# Substitutions in a minibinder against a TnsD family protein

An arginine sits between two other arginines on a helix of the target, a TnsD family Tn7-like transposition protein from Gammaproteobacteria. Like any arginine, it offers a partner a long stem to rest against and a positively charged tip that donates hydrogen bonds.

Target sequence: MATYGGQFTLTLSEIYRLTGKSRCYLRRLALLNDIPLKLKPKKLTGECQKRIIGLAYAGMHRKAISERCGIGIGSVEQVISSQPGLVEHRKRCHWESKRRRCRLEIAKYLKSHPGALRRDCKAQCNAAFFWLYLNDPIWLDSALPEPIKPAGRYPNC

Starting minibinder, 66 residues: QSEREEFLFEVMKDILEYQYPDVEFKSEEEIREFFNEFLEWAGGDSEKYPLSAYDIFDFLEDVFGQ

Here is the predicted structure of the unmutated complex.
């Protein structure tokens, strides 16, 4: 039963001071040795709040912020929601990353398949195609090959 | 070299250290070259829209398969 961090009342900072190892190293070591992460959570300080806000503004996932800062995910969400405009900014960043990912998938498929029809792109990149159809249709229409005319229904020209 | 791009560079370094500790870079210049690959990966639309850590996570997943 004698392991590092066997007494879970110590903070990571206290363990660092005693061992000379970084907080990241100690957390990784605990995980690798199947030691439960019952280390005492860090208190939410003003400096910690500033770090959470900075990472959130960059668009880091809430779970990743929670793990990096040693703060419960509920507290991370409370800090984010309390900052004016941050939730809206993160929504915009997330929407933009989704659009970029979808656009890249379509462009990559079309580059790899120069003879592809719209129906091929729709079938092979289904989720990205429909997301762009609903959310970025002008770009999608400009990126796709010309539609096939319906057979015999319209005059030529 | 925008202030946001330099901030994202620091964020990428932080993510690499924390989530990809087995990935070795010889120097900060090598990490910078990798970050420039990220910018190019995103570059078709990035001029008009803000890049974020969401894009870094997508890029790293594409490169490392996580």
């Amino acid at each position: 039963m004698a392991t590092y961090g066997g007494q879970f009342t110590l903070t990571l900072s206290e363990i660092y001071r005693l061992t000379g190892k970084s907080r990241c190293y100690l957390r990784r070591l605990a995980l690798l040795n199947d030691i439960p992460l019952k280390l005492k959570p860090k208190k939410l300080t003003g400096e910690c709040q500033k770090r959470i806000i900075g990472l959130a503004y960059a668009g880091m996932h809430r779970k990743a912020i929670s793990e990096r800062c040693g703060i419960g995910i509920g507290s991370v969400e409370q800090v984010i929601s309390s900052q004016p405009g941050l939730v809206e900014h993160r929504k915009r960043c997330h929407w933009e990353s989704k659009r970029r990912r979808c656009r890249l998938e379509i462009a990559k498929y079309l580059k790899s398949h120069p003879g592809a029809l719209r129906r091929d792109c729709k079938a092979q990149c289904n989720a990205a195609f429909f997301w762009l159809y609903l959310n970025d249709p002008i770009w999608l229409d400009s990126a796709l090959p010309e539609p096939i005319k319906p057979a015999g229904r319209y005059p030529n020209c | 070299q925008s202030e946001r791009e330099e901030f994202l560079f620091e964020v990428m370094k932080d993510i690499l250290e924390y989530q990809y500790p087995d990935v070795e870079f010889k120097s900060e210049e090598e990490i910078r070259e990798f970050f420039n690959e990220f910018l190019e990966w995103a570059g078709g639309d990035s001029e008009k829209y803000p890049l974020s850590a969401y894009d870094i996570f997508d890029f790293l997943e594409d490169v490392f398969g996580q």

That central arginine is the target's R100. Every verdict on binding here comes from a computed assessment of a modelled interface, so neither structures nor outcomes are measured. Each trial makes one or more substitutions in the parent sequence, meaning the best binder so far, and is compared with it. The first parent sequence is the starting design, which cannot be placed on the target with confidence.

## Trial 1: D14P

D14P, in the binder's first helix, ranks worse than the parent sequence and is dropped. Neither version has a reliable position on the target, so contacts cannot explain the result. Proline lacks the backbone NH that helical hydrogen bonding needs, which makes a disturbed helix a plausible cause.

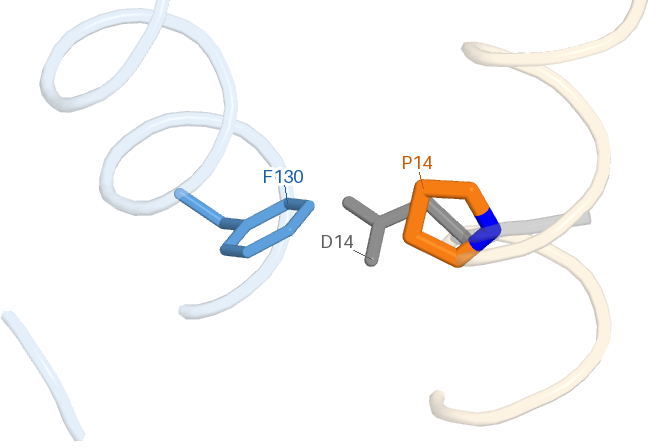
D14P near target F130, with the old binder laid onto the new pose, the old side chain gray, the new one orange and the target's residue blue. Throughout, dashed lines are the polar contacts of just the one model drawn; some don't hold up in repeat predictions, and the text doesn't count them.

## Trial 2: D22A and D45P

Together, the loop substitutions D22A and D45P leave the ranking about the same, and neither is kept. They remove negative charge and restrict the backbone at position 45, but the binder's placement is as uncertain as before.

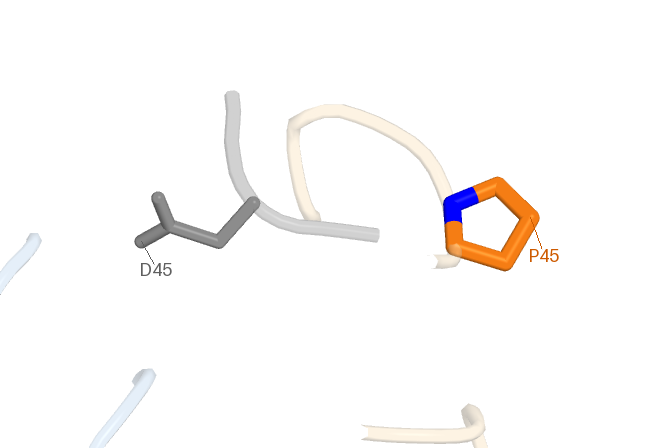
D45P, with the old binder laid onto the new pose and no target residue near enough to draw.

## Trial 3: I15M

With I15M, the design is neither a better nor a poorer predicted binder, so the parent sequence stands. A branched hydrophobic side chain in the first helix becomes a flexible, unbranched one, which makes no consistent contact with the target.

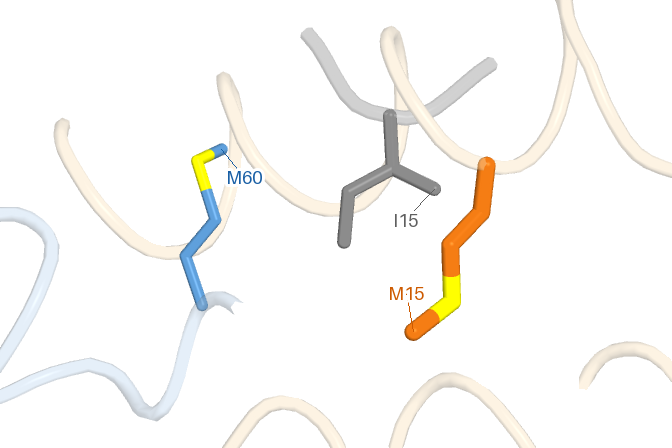
I15M shown with target M60.

## Trial 4: D55L

D55L gives a poorer predicted binder, and the aspartate stays. Leucine is roughly similar in shape, but it takes a charge and a hydrogen-bonding group away from the binder's third helix. That loss may matter, although neither pose is trustworthy enough to show how.

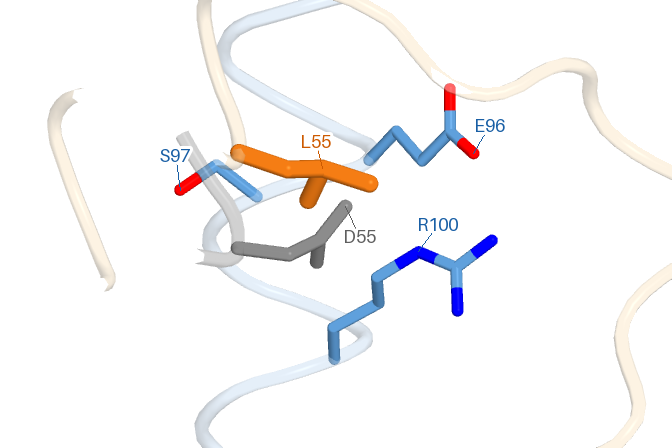
D55L shown with target E96, S97 and R100.

## Trial 5: S52M

The design ranks worse with S52M, which is discarded. A small polar residue in the loop just before the binder's third helix becomes long and hydrophobic. The docking is unresolved both before and after, so no particular contact can be blamed.

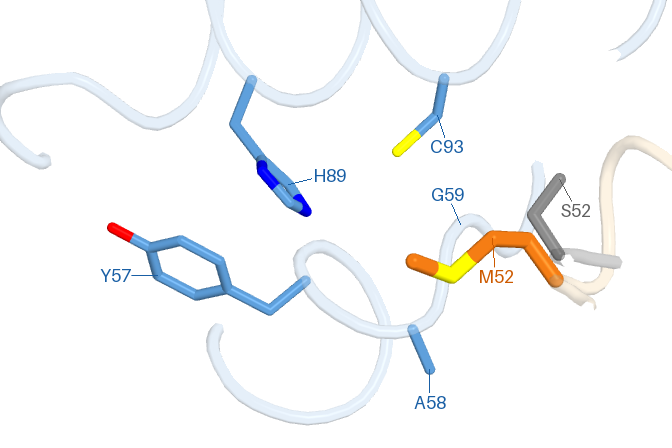
S52M shown with target Y57, A58, G59, H89 and C93.

## Trial 6: D58N

D58N makes a better predicted binder and is carried forward. The complex now has a credible pose, in which N58, on the binder's third helix, lies against target R101 and hydrogen bonds to it.

Charge alone would suggest aspartate as the better partner for arginine. However, position 58 lies among the binder's own D55, E61 and D62. One possible reading is that a neutral amide eases repulsion at this spot while still accepting a hydrogen bond.

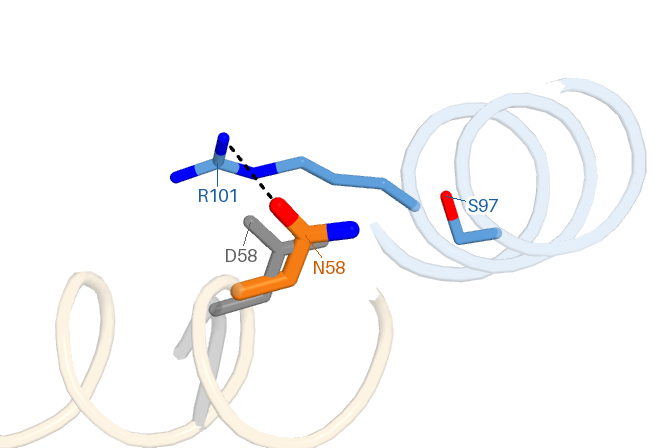
D58N shown with target S97 and R101.

## Trial 7: Y54H

Y54H ranks about level with the parent sequence and is not adopted. From the third helix, the tyrosine nestles against target G59, H61, C93 and H94 and hydrogen bonds to R90. The smaller histidine keeps C93 and H94, adds S97 and hydrogen bonds to the backbone of G59.

The binder also moves. Its R4 gains a hydrogen bond to the backbone of target Y57, while its Y18 no longer rests on target E67. Target R101 loses its packing with binder N58 and its salt bridge with binder E61. The gains and losses appear to cancel.

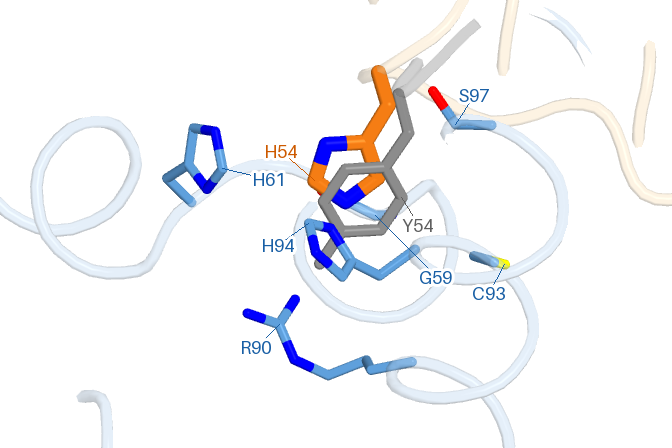
Y54H shown with target G59, H61, R90, C93, H94 and S97.

## Trial 8: P50E and N58E

Combining P50E with N58E produces a far poorer predicted binder, and both are rejected. In the parent sequence, loop residue P50 only grazes target R100, while N58 hydrogen bonds to target R101. The variant has no dependable pose.

Returning an acid to position 58 may undo the benefit of asparagine, and removing proline may loosen the loop. This trial cannot separate the two effects.

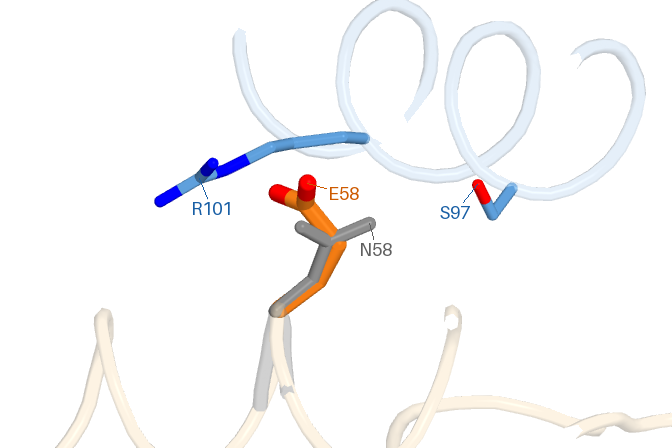
N58E shown with target S97 and R101, with the variant laid onto the earlier design's pose.

## Trial 9: F57T and E61D

The ranking hardly changes with F57T and E61D, both in the third helix, so the parent sequence is retained. Binder F57 lies against target M60 and H61, whereas threonine just brushes H61. At binder position 61, the shorter aspartate preserves the salt bridge to target R101. The aromatic packing at 57 therefore looks dispensable, unless E61D is compensating for its loss.

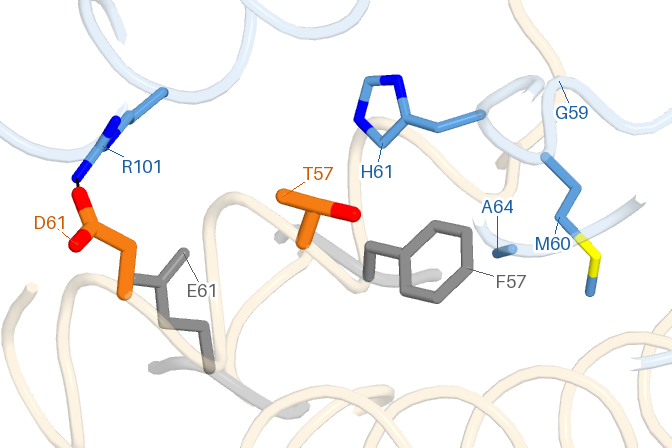
F57T and E61D shown with target G59, M60, H61, A64 and R101.

## Trial 10: S52M

Made in the parent sequence that carries N58, S52M ranks far worse, and serine remains. Binder S52 sits against target C93, but with methionine the binder can no longer be placed reliably. Methionine has now done worse in both backgrounds, which suggests either limited room here or a role for the serine hydroxyl in starting the third helix.

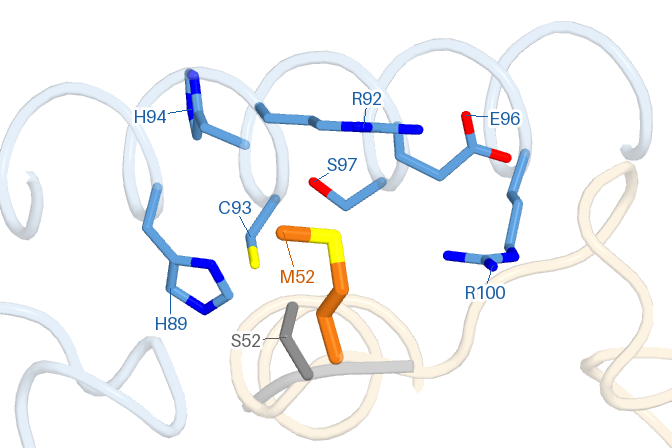
S52M shown with target residues including R92, C93, E96 and S97, with the variant laid onto the earlier design's pose.

## Trial 11: L51I and A53T

The variant with L51I and A53T is a far poorer predicted binder and is set aside. In the parent sequence, L51 leans on target R100. Binder A53, at the start of the third helix, lies against target G59 and forms a backbone-to-backbone hydrogen bond with target A58. After the substitutions, the pose becomes uncertain.

Isoleucine and threonine both branch at the first side-chain carbon. Bulk so near the main chain could obstruct a close approach between backbones, though either substitution might be responsible.

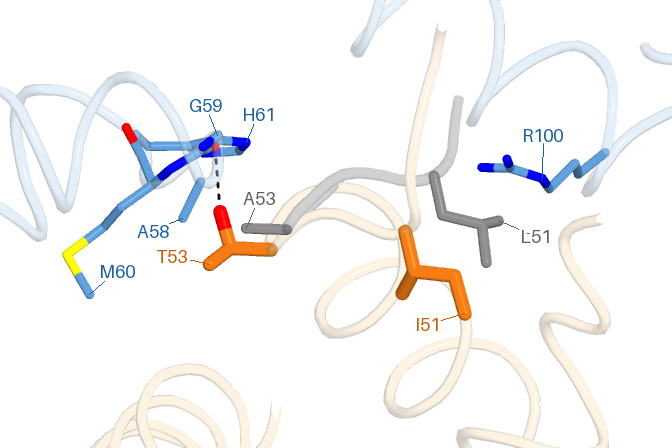
A53T and L51I shown with target A58, G59, M60, H61 and R100.

## Trial 12: F7V and D14E

F7V and D14E, both in the first helix, yield a comparable predicted binder and are not retained. Binder F7 touches target A58, a contact the shorter valine does not sustain. Glutamate at 14 keeps the aspartate's packing and salt bridge with target R68. The pose shifts, and binder D62 loses its salt bridge to target R101. Either acid seems able to serve R68, and the ring at position 7 does not appear essential.

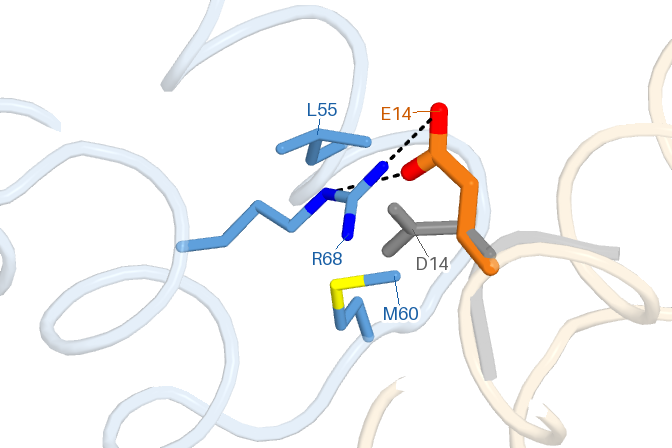
D14E shown with target L55, M60 and R68.

## Trial 13: Y49S

Y49S ranks better and joins the parent sequence. The loop tyrosine rests against target E96 and R99, with its backbone hydrogen bonded to target R100. Serine keeps that backbone bond and, as the binder repositions, adds hydrogen bonds to E96, R99 and R100.

This stretch of target helix is highly charged. A small hydroxyl held close to the backbone probably suits it better than a broad aromatic ring.

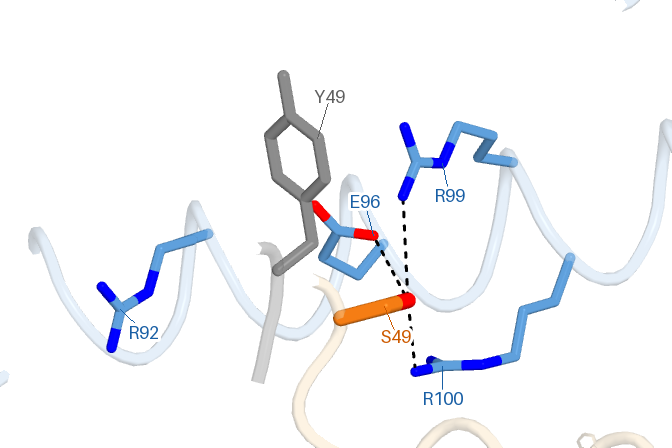
Y49S shown with target R92, E96, R99 and R100.

## Trial 14: F7M and F57D

Pairing F7M with F57D gives a far better predicted binder, and both are carried forward. Methionine at 7 lies against target A58, as phenylalanine does. At binder position 57, packing against target H61 dwindles to a light touch. Elsewhere, binder R4 gains a hydrogen bond to the backbone of target Y57, while binder N58 and E61 lose their hydrogen bond and salt bridge, respectively, to target R101.

The contacts do not readily explain so large a gain. Flexible methionine may let the first helix settle, and aspartate may suit the generally positive site, but neither is tested alone. The bonds to R101 are evidently not required in this background.

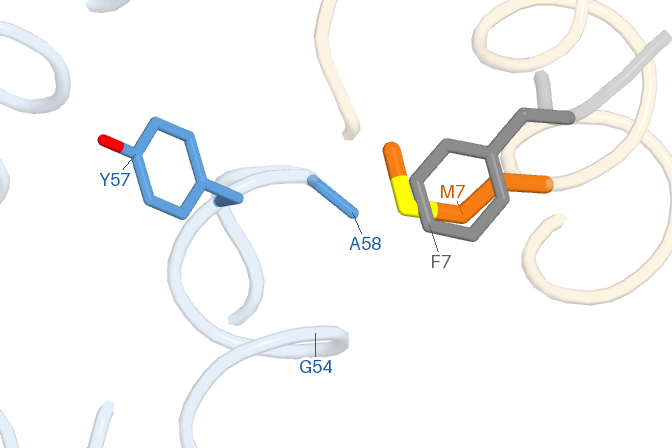
F7M shown with target G54, Y57 and A58.

## Trial 15: D45G

With D45G, the design ranks better and becomes the parent sequence. The loop aspartate has no lasting contact with the target, and glycine only skims target R100, which explains little. Glycine can adopt backbone angles that other residues avoid, so it may help the loop turn. That would fit the lack of benefit from D45P, although proline is tried only alongside D22A in an earlier background.

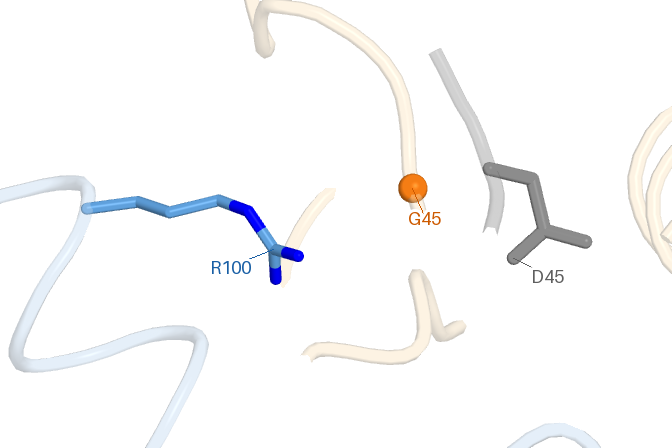
D45G shown with target R100.

## Trial 16: A53F

A53F ranks far worse, so alanine is kept. Phenylalanine preserves the backbone hydrogen bond with target A58 and the contact with G59, and it also reaches M60. Binder M7 and V11 gain packing against target G54 and M60, respectively, while binder Q19 loses its hydrogen bond to target R68.

Added contacts do not guarantee a better prediction. The lost hydrogen bond may contribute, or the large ring may strain a closely fitted junction. A need for a small residue would also fit the result with A53T, though that substitution is paired with L51I.

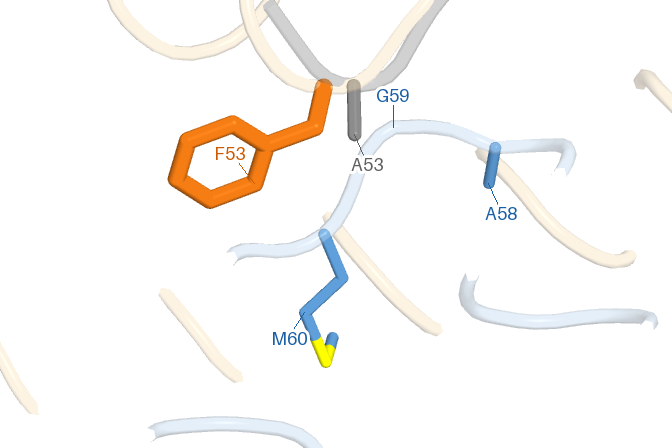
A53F shown with target A58, G59 and M60.

## Trial 17: P50A

P50A results in a poorer predicted binder and is not kept. The proline's backbone hydrogen bonds to target R100, whereas alanine rests against target E96. Its neighbours are affected too: binder K48 loses its backbone hydrogen bond to target R92, and S49 loses hydrogen bonds to E96 and R100. Proline probably holds the loop in a shape that presents these groups together, a reading consistent with the earlier variant containing P50E.

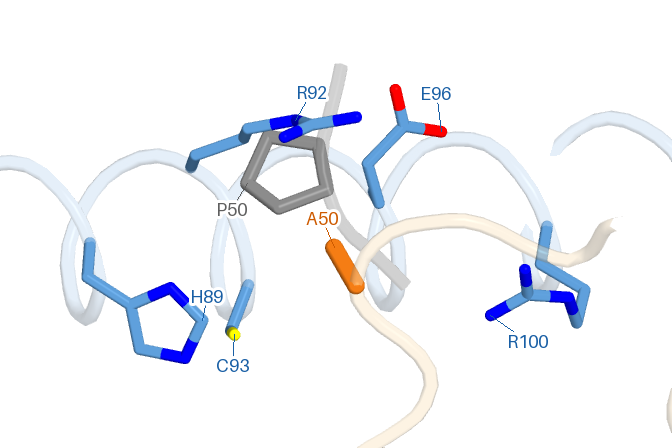
P50A shown with target H89, R92, C93, E96 and R100.

## The final design: F7M, D45G, Y49S, F57D and D58N

The best design overall comes from trial 15. It ranks far better than the start, and its interface is predicted with confidence.

Final sequence: QSEREEMLFEVMKDILEYQYPDVEFKSEEEIREFFNEFLEWAGGGSEKSPLSAYDIDNFLEDVFGQ

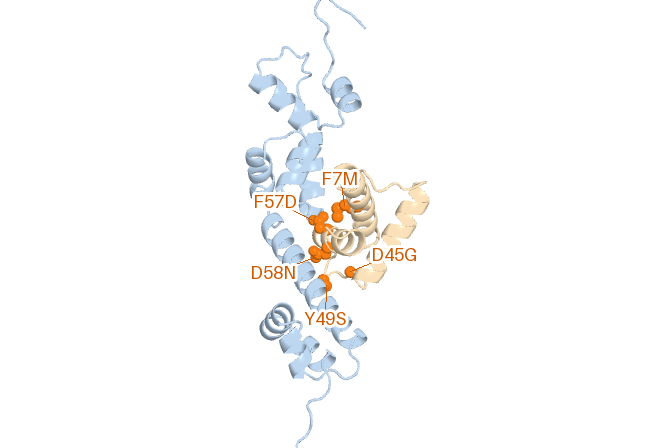
The whole final complex, with the target pale blue, the binder pale orange and the side chains that differ from the start as orange spheres.

## What this target wants from a binder

The predictions favor a well-shaped loop and adjoining helix gathered around target R100. Small, polar S49 and rigid P50 supply hydrogen bonds, L51 lies against the arginine, and acidic D55 pairs with its charge. Glycine at 45 is preferred to aspartate earlier in the loop.

Small residues are favored at binder positions 52 and 53, where serine meets target C93 and alanine meets the backbone of target A58 and G59. Binder Y54 spreads across target G59, H61, C93 and H94, and histidine does about as well there.

In the modelled first helix, an acid at 14 joins Y18 and Q19 around target R68, while R4 and M7 meet target Y57 and A58. On the second helix, W41 covers target L104. Positions 4, 18, 19 and 41 are never varied, so their preferences remain open. Methionine at 7 and aspartate at 57 are favored as a pair, and neutral asparagine is favored at 58.

The predictions argue against proline at 14, an acid at 58, leucine at 55 and the removal of P50. They also disfavor bulk at 52 or 53, even where the larger side chain touches more of the target.